# Editing a helical minibinder against AslB

This site on the bacterial arylsulfatase-activating protein AslB mixes hydrophobic side chains with charged groups and exposed backbone. A binder has to cover the greasy parts while compensating any polar groups it takes away from water.

Target sequence: MPSWQFGDFLNQIFDIWIRRDVERVIVQMFEVALAAWMGQPPVLCVHSPTCGHAFALESNGDLYNCDHYVYPEHKLGNIHHSDIKTLNNSEQAIAFGQAKRETLTAECRSCEFRFVCHGGCPKHRFAVSPSGHPGHNYLCAGYKHFFQHITRYMNVCQQLLEAGYPLAAIMPWLADEERKPSKTRSRNEPCPCGSGKNIKSAAADKEKTPSV

Starting binder: RRRRRYRRARRIIFRLQRRVRRAKFGLRRIQLRALSFYYRVKRKSKNKGAIKRLKKALDKLNKIINTLMKILNIIEAILNALLSQVRKEELKD

Structure prediction before any mutation:
Amino acid sequence: MPSWQFGDFLNQIFDIWIRRDVERVIVQMFEVALAAWMGQPPVLCVHSPTCGHAFALESNGDLYNCDHYVYPEHKLGNIHHSDIKTLNNSEQAIAFGQAKRETLTAECRSCEFRFVCHGGCPKHRFAVSPSGHPGHNYLCAGYKHFFQHITRYMNVCQQLLEAGYPLAAIMPWLADEERKPSKTRSRNEPCPCGSGKNIKSAAADKEKTPSV
Amino acid sequence: RRRRRYRRARRIIFRLQRRVRRAKFGLRRIQLRALSFYYRVKRKSKNKGAIKRLKKALDKLNKIINTLMKILNIIEAILNALLSQVRKEELKD
């Protein structure tokens, strides 16, 4: 699947999810985005600043940095001779994970979405960046397309959280925004950043305190 | 047969892998709900002592959840290794 079409697919799924399914359905990529915008550590290795937390363990007890790198040079040790906590904290395990951050292209280092993307999995970094640098994530354009699309929704989620509402409040908030007169809801929607939408108005509709 | 045994083993491992991932994301949702509750109290309460105690409780919850995440990461690594071995044995047959 081409990178842009990958991002477009994610956008279409996200648009349904953010309006109907935030409370009921866990979609891994969307949960990673939520956590990142809310300042929480990532759950998935592909979107972590460093790697090496998804160890591969062979049946003989040999432990490797990652299941994509089961080769002798990436062997950390054997769990029959060393505990996994010690191997996890070893200099080799740390250096492997830190290489992910240290090999980022200049575009990734200055990218506005670095905080959620972290350049993707090193195994996918076989493309040339827009300015000609090697070692770029071949899915970059798709991920950037996706992160740009969801930014306005993530900002609303953050504002709801900071106002003390559950994140599911975004669903009635969006329903309320989309009921406004059609001239304010044209096909050419305004930029989500700086839209001026009043988060408290939508949240007040949800804030009604019925007994639970 | 051995081929059916391998297929059953893969299905079990996939199911466990999925459950581990759901647990990890579930723990993150608990953290976000706790954070939301903290912001609600911080915004509405004038009792700075209670807010400070609630923040300490939130920090403790986050430490517990982070420890659970490390354990779940280890379980996931073990499941990946088991899956790799099943696939390796299946290819030899």

All structures and binding outcomes here are computational estimates, and none has been measured.

Initially, the binder's first helix lies against target residues including Val43 and Leu161, while its second reaches target Phe55 and Leu57. Each round edits the template, meaning the best design so far. Edited positions always belong to the binder.

## Round 1: p.Phe25His and p.Leu35Tyr

In the first helix, Phe25 contacts target Ile26, Gln28, Glu31, Val43 and Leu44, and Leu35 meets target Leu161. The pair is predicted to weaken binding and is dropped. No reliable pose emerges, though adding polar groups at hydrophobic contacts is a plausible cost.

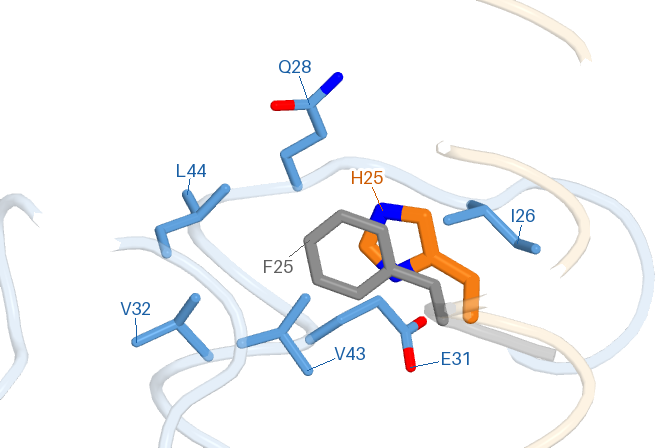
p.Phe25His overlaid on the template's pose near target Ile26 and Val43, with the old side chain gray, the new orange and target residues blue. The close-ups each come from a single predicted structure, whose polar contacts are dashed; the text follows the consensus of the predictions, so the two can differ.

## Round 2: p.Arg28Trp, p.Gln31Leu, p.Ser36Lys and p.Ser84Lys

Arg28 hydrogen-bonds to the target backbone at Pro41, as Ser36 does at Gly164 and Tyr165. Gln31 grazes target Gln40, and Ser84 has no steady partner. This set is predicted to be harmful, so the template stays. Lost backbone bonds may contribute, but the variant cannot be placed confidently.

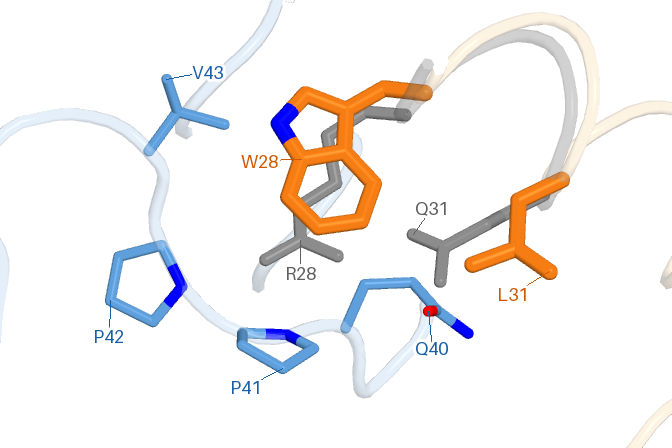
p.Arg28Trp and p.Gln31Leu overlaid on the template's pose near target Gln40 and Pro41.

## Round 3: p.Ser84Thr

Ser84, in the second helix, makes no consistent contact. The edit is predicted to be harmless but no improvement, and is not kept. Threonine only brushes target Glu58, probably too lightly to matter.

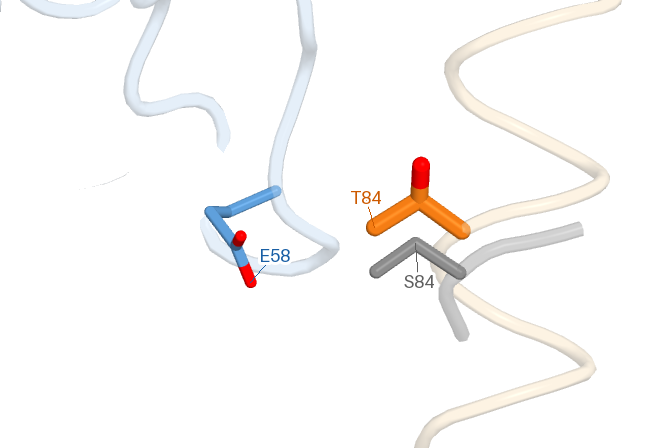
p.Ser84Thr beside target Glu58.

## Round 4: p.Gln31Tyr and p.Gln85Phe

Gln31 skims target Gln40, while Gln85 rests on target Ser59. Together the edits are predicted to strengthen binding, and both enter the template. Tyr31 packs against Gln40, Phe85 adds target Leu57, and binder Ser84 gains a bond to that leucine's backbone, although binder Arg28 leaves target Val43. Either ring may help by burying more surface.

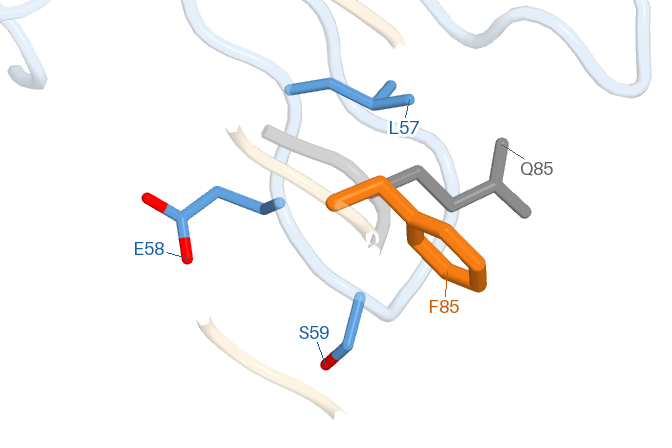
p.Gln85Phe near target Leu57 and Ser59, with the old binder overlaid on the new pose.

## Round 5: p.Lys24Glu and p.Phe25Ile

Lys24 hydrogen-bonds to the backbone of target Val43, beside the patch under Phe25. The pair is predicted to diminish binding sharply and is discarded. With no dependable pose, explanations are tentative: glutamate's side chain cannot donate lysine's hydrogen bond, and β-branched isoleucine may fit poorly.

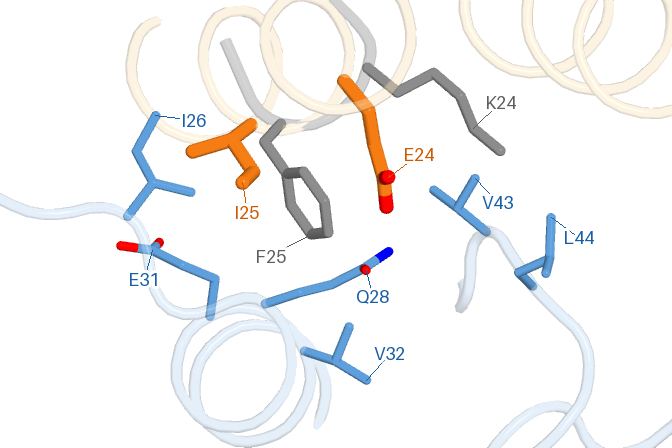
p.Lys24Glu and p.Phe25Ile near target Glu31, Val43 and Leu44.

## Round 6: p.Ser36Ala and p.Ile74Phe

In this template Ser36 only grazes the target around Gly164, and Ile74 lacks a steady contact. These edits are predicted to be helpful and are carried forward. Ala36 remains peripheral, Phe74 reaches target Lys85 and Asn88, and binder Arg21 picks up target Gln28. The ring's reach could explain the gain, as could alanine's preference for helices.

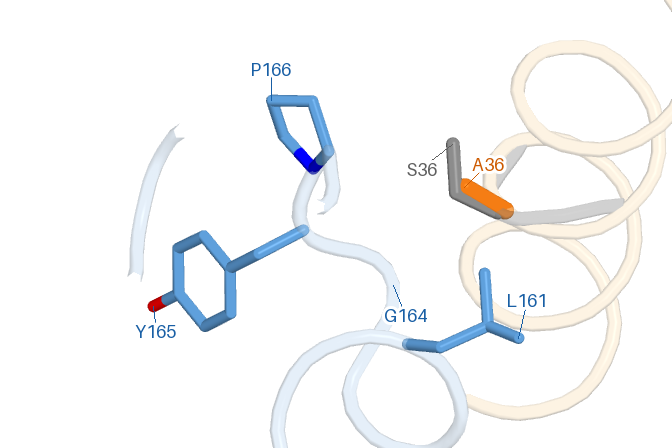
p.Ser36Ala near target Leu161, Gly164 and Tyr165.

## Round 7: p.Arg21Met, p.Met69Ile, p.Lys70Glu and p.Ser84Thr

Arg21 hydrogen-bonds to target Gln28, and Ser84 engages target Ala56 and the Leu57 backbone. Met69 and Lys70 have no regular partners. The combination is predicted to boost binding and becomes the template.

Met21 lies against target Gln28 and Leu44, and Ile69 against target Val43. Thr84 keeps serine's contacts, while Glu70 stays unengaged. New hydrogen bonds link binder Asn73 to target His53, and binder Asn80 to target Asp67 and the Phe55 backbone. Added hydrophobic packing may seat both helices better, but no single edit can be credited.

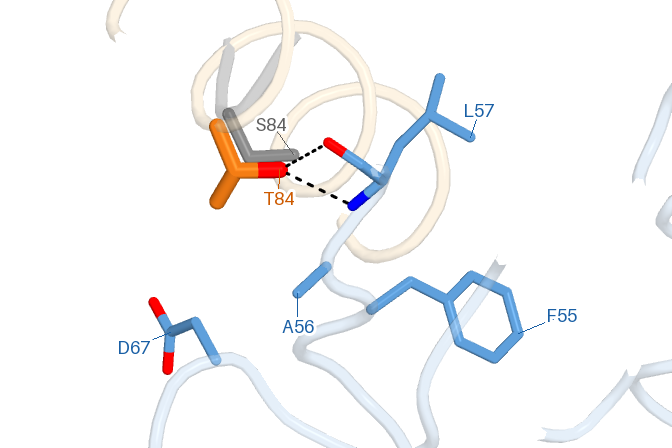
p.Ser84Thr near target Ala56 and Leu57.

## Round 8: p.Ala81Phe and p.Phe85Ile

Ala81 and Phe85 pack against target Phe55 and Leu57 respectively, each also forming a backbone-to-backbone hydrogen bond. The change is predicted to be very harmful and is rejected. Phe81 reaches target Leu57 and Ile79, and Ile85 retains Leu57, but both backbone bonds vanish, as does binder Asn73's hold on target His53. Bulk at position 81 may push the helix off the target strand.

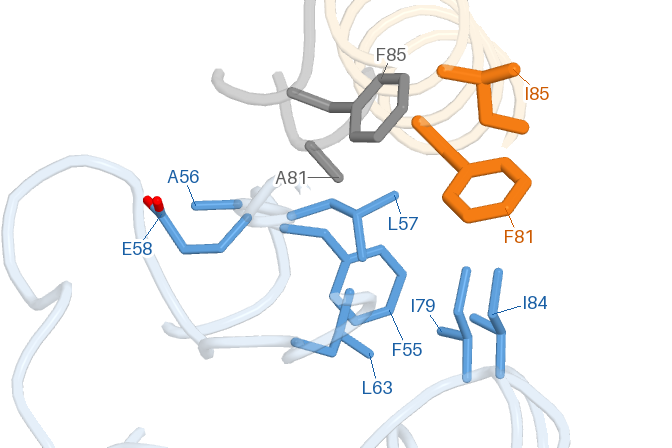
p.Ala81Phe and p.Phe85Ile near target Phe55, Leu57 and Ile79.

## Round 9: p.Arg33Trp, p.Arg40Lys, p.Asn73Arg and p.Ala77Leu

Arg33 forms a salt bridge with target Glu23, and Arg40 bonds to the target's Gly164 backbone. Asn73 bonds to target His53, while Ala77 sits against His53 and Phe55. The set is predicted to weaken binding greatly, so the template stands.

Trp33 still engages Glu23 and Leu77 keeps alanine's partners, but Lys40 and Arg73 make only glancing contacts. Binder Phe74 also loses its packing, suggesting that larger side chains displace the second helix.

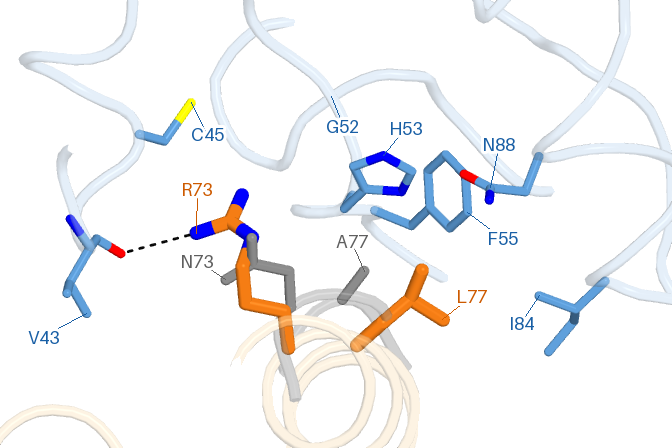
p.Asn73Arg and p.Ala77Leu near target His53 and Phe55.

## Round 10: p.Arg33Pro and p.Glu76Asp

Arg33 pairs with target Glu23, and Glu76 lightly touches target His53. Predicted to diminish binding, these edits are left behind. Asp76 stays marginal, Pro33 loses the salt bridge, and binder Asn73 loses its His53 bond. Proline, lacking a backbone NH, may also distort the first helix.

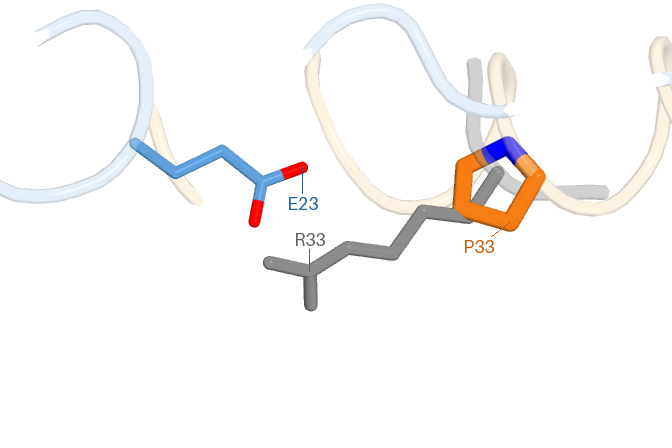
p.Arg33Pro beside target Glu23.

## Round 11: p.Ala77His and p.Glu89His

Ala77 nestles against target His53 and Phe55, while Glu89 hydrogen-bonds to target Ser59. The pair is predicted to be harmful and is not adopted. His77 bonds to the His53 backbone, but binder Asn73 loses that residue, and His89 merely packs against Ser59. The new bond apparently does not repay those lost.

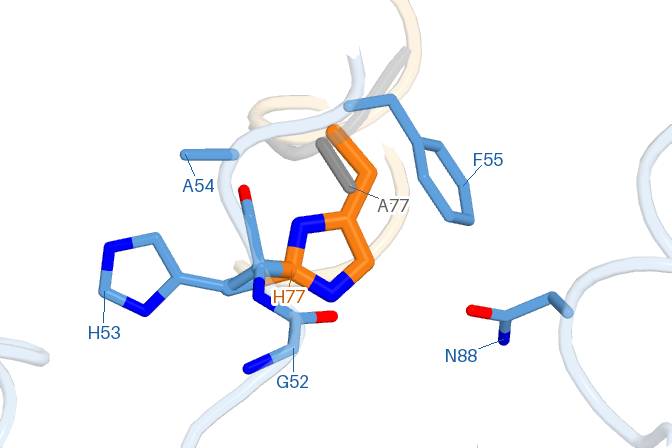
p.Ala77His near target His53 and Phe55.

## Round 12: p.Phe25Leu, p.Arg28Glu, p.Ala77Ile and p.Phe85Ala

Phe25 covers the patch around target Val43, and Arg28 bonds to target Gln40 and Pro41. Ala77 and Phe85 meet target Phe55 and Leu57 respectively. This combination is predicted to weaken binding severely and is dropped. No trustworthy pose is available to apportion blame, though disturbing both helices at once may be costly.

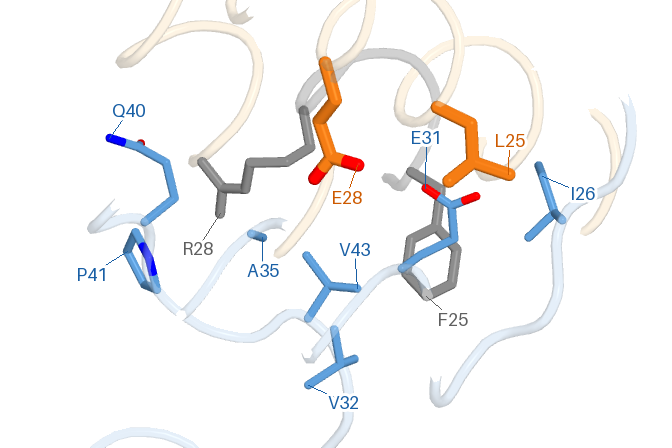
p.Phe25Leu and p.Arg28Glu overlaid on the template's pose near target Gln40, Pro41 and Val43.

## Round 13: p.Phe74Ile and p.Phe85Lys

Binder Phe74 lies on target Ile84, Lys85 and Asn88, and binder Phe85 on target Leu57 and Ser59. Replacing both is predicted to be strongly harmful, and the template is unchanged. Ile74 finds no steady partner, the new lysine keeps only Ser59, and contacts with target His53 fall away. The rings plausibly anchor this helix.

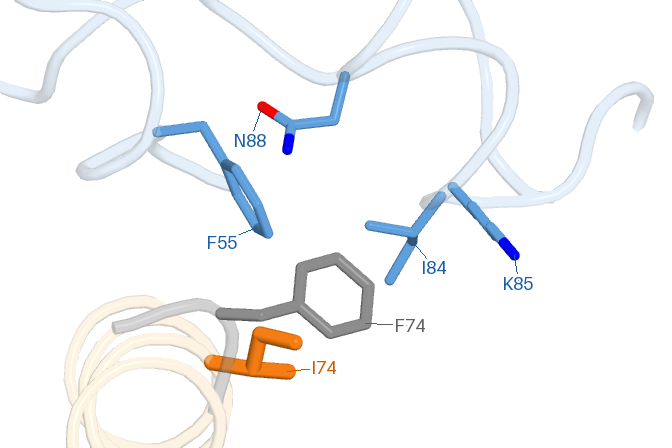
p.Phe74Ile near target Ile84, Lys85 and Asn88.

## Round 14: p.Arg28Val and p.Asn62Gln

Arg28 contacts target Ala35, Gln40 and Pro41, while Asn62 just reaches Gln40. Binding is predicted to stay about level, and neither edit is retained. Val28 touches only Gln40, but Gln62 hydrogen-bonds to it and binder Leu32 packs against it, perhaps offsetting the missing arginine.

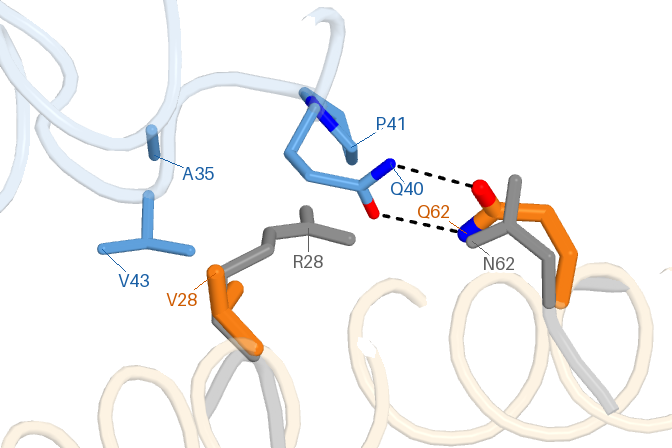
p.Arg28Val and p.Asn62Gln near target Gln40 and Pro41.

## Round 15: p.Phe25Leu

Phe25 touches target Ile26, Gln28, Glu31, Val32, Val43 and Leu44. Alone, this edit is predicted to strengthen binding, and it joins the template. Leu25 keeps just Gln28 and Val43, and binder Arg28 regains Val43. Binder Ile78 loses target Ile84, and binder Phe85 loses its backbone bond.

These contacts do not readily explain the gain. The result does suggest that round 12 suffered from its other edits or their combination.

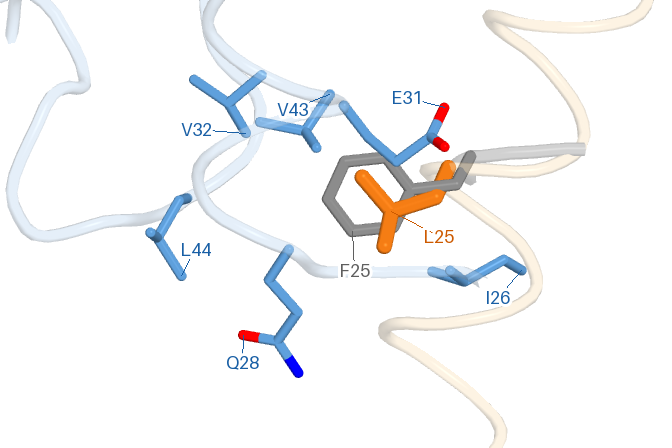
p.Phe25Leu near target Gln28 and Val43.

## Round 16: p.Lys92Arg

Lys92, in the binder's tail, brushes target Ser59. The swap is predicted to be neutral and is not kept. Arg92 has no steady contact, consistent with a peripheral position.

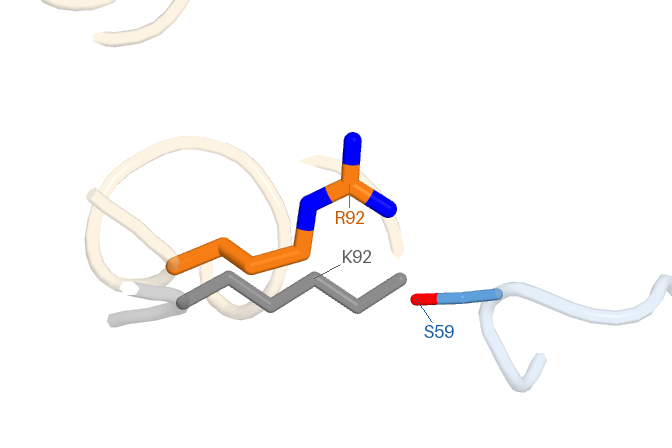
p.Lys92Arg beside target Ser59.

## The resulting design

The best design is the template from round 15, predicted to bind far better than the start. It carries p.Arg21Met, p.Phe25Leu, p.Gln31Tyr, p.Ser36Ala, p.Met69Ile, p.Lys70Glu, p.Ile74Phe, p.Ser84Thr and p.Gln85Phe.

Final sequence: RRRRRYRRARRIIFRLQRRVMRAKLGLRRIYLRALAFYYRVKRKSKNKGAIKRLKKALDKLNKIINTLIEILNFIEAILNALLTFVRKEELKD

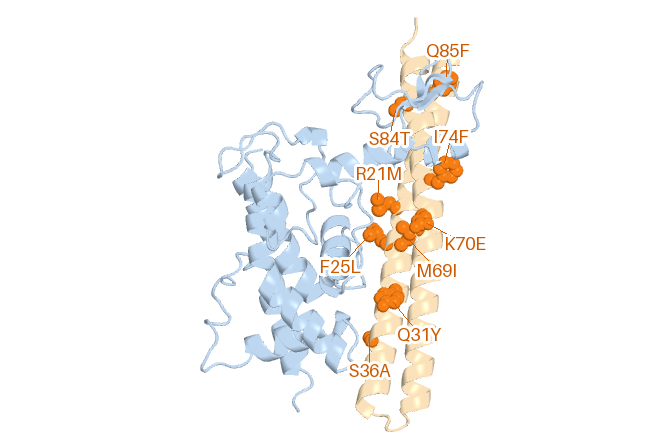
The final complex, with the target pale blue, the binder pale orange and side chains that differ from the start as orange spheres.

## What this target wants

On the binder's first helix, the predictions favor aliphatic Met21 and Leu25 around target Gln28, Val43 and Leu44, with Tyr31 against target Gln40. Binder Leu32, Leu35 and Tyr39 cover target Met38, Leu161 and Leu167. Binder Lys24, Arg28 and Arg40 donate hydrogen bonds to exposed backbone, although valine is tolerated at 28 alongside Gln62.

On the second helix, they favor aromatic rings at 74 and 85, hydrophobic Ile69, small residues at 77 and 81 against target Phe55, and hydrogen-bonding asparagines at 73 and 80.

They disfavor bulk at 77 or 81, removal of the rings at 74 and 85, acids at 24 or 28, and proline within the first helix. Most of these preferences are inferred from grouped edits, since only leucine at 25 shows a predicted gain in isolation.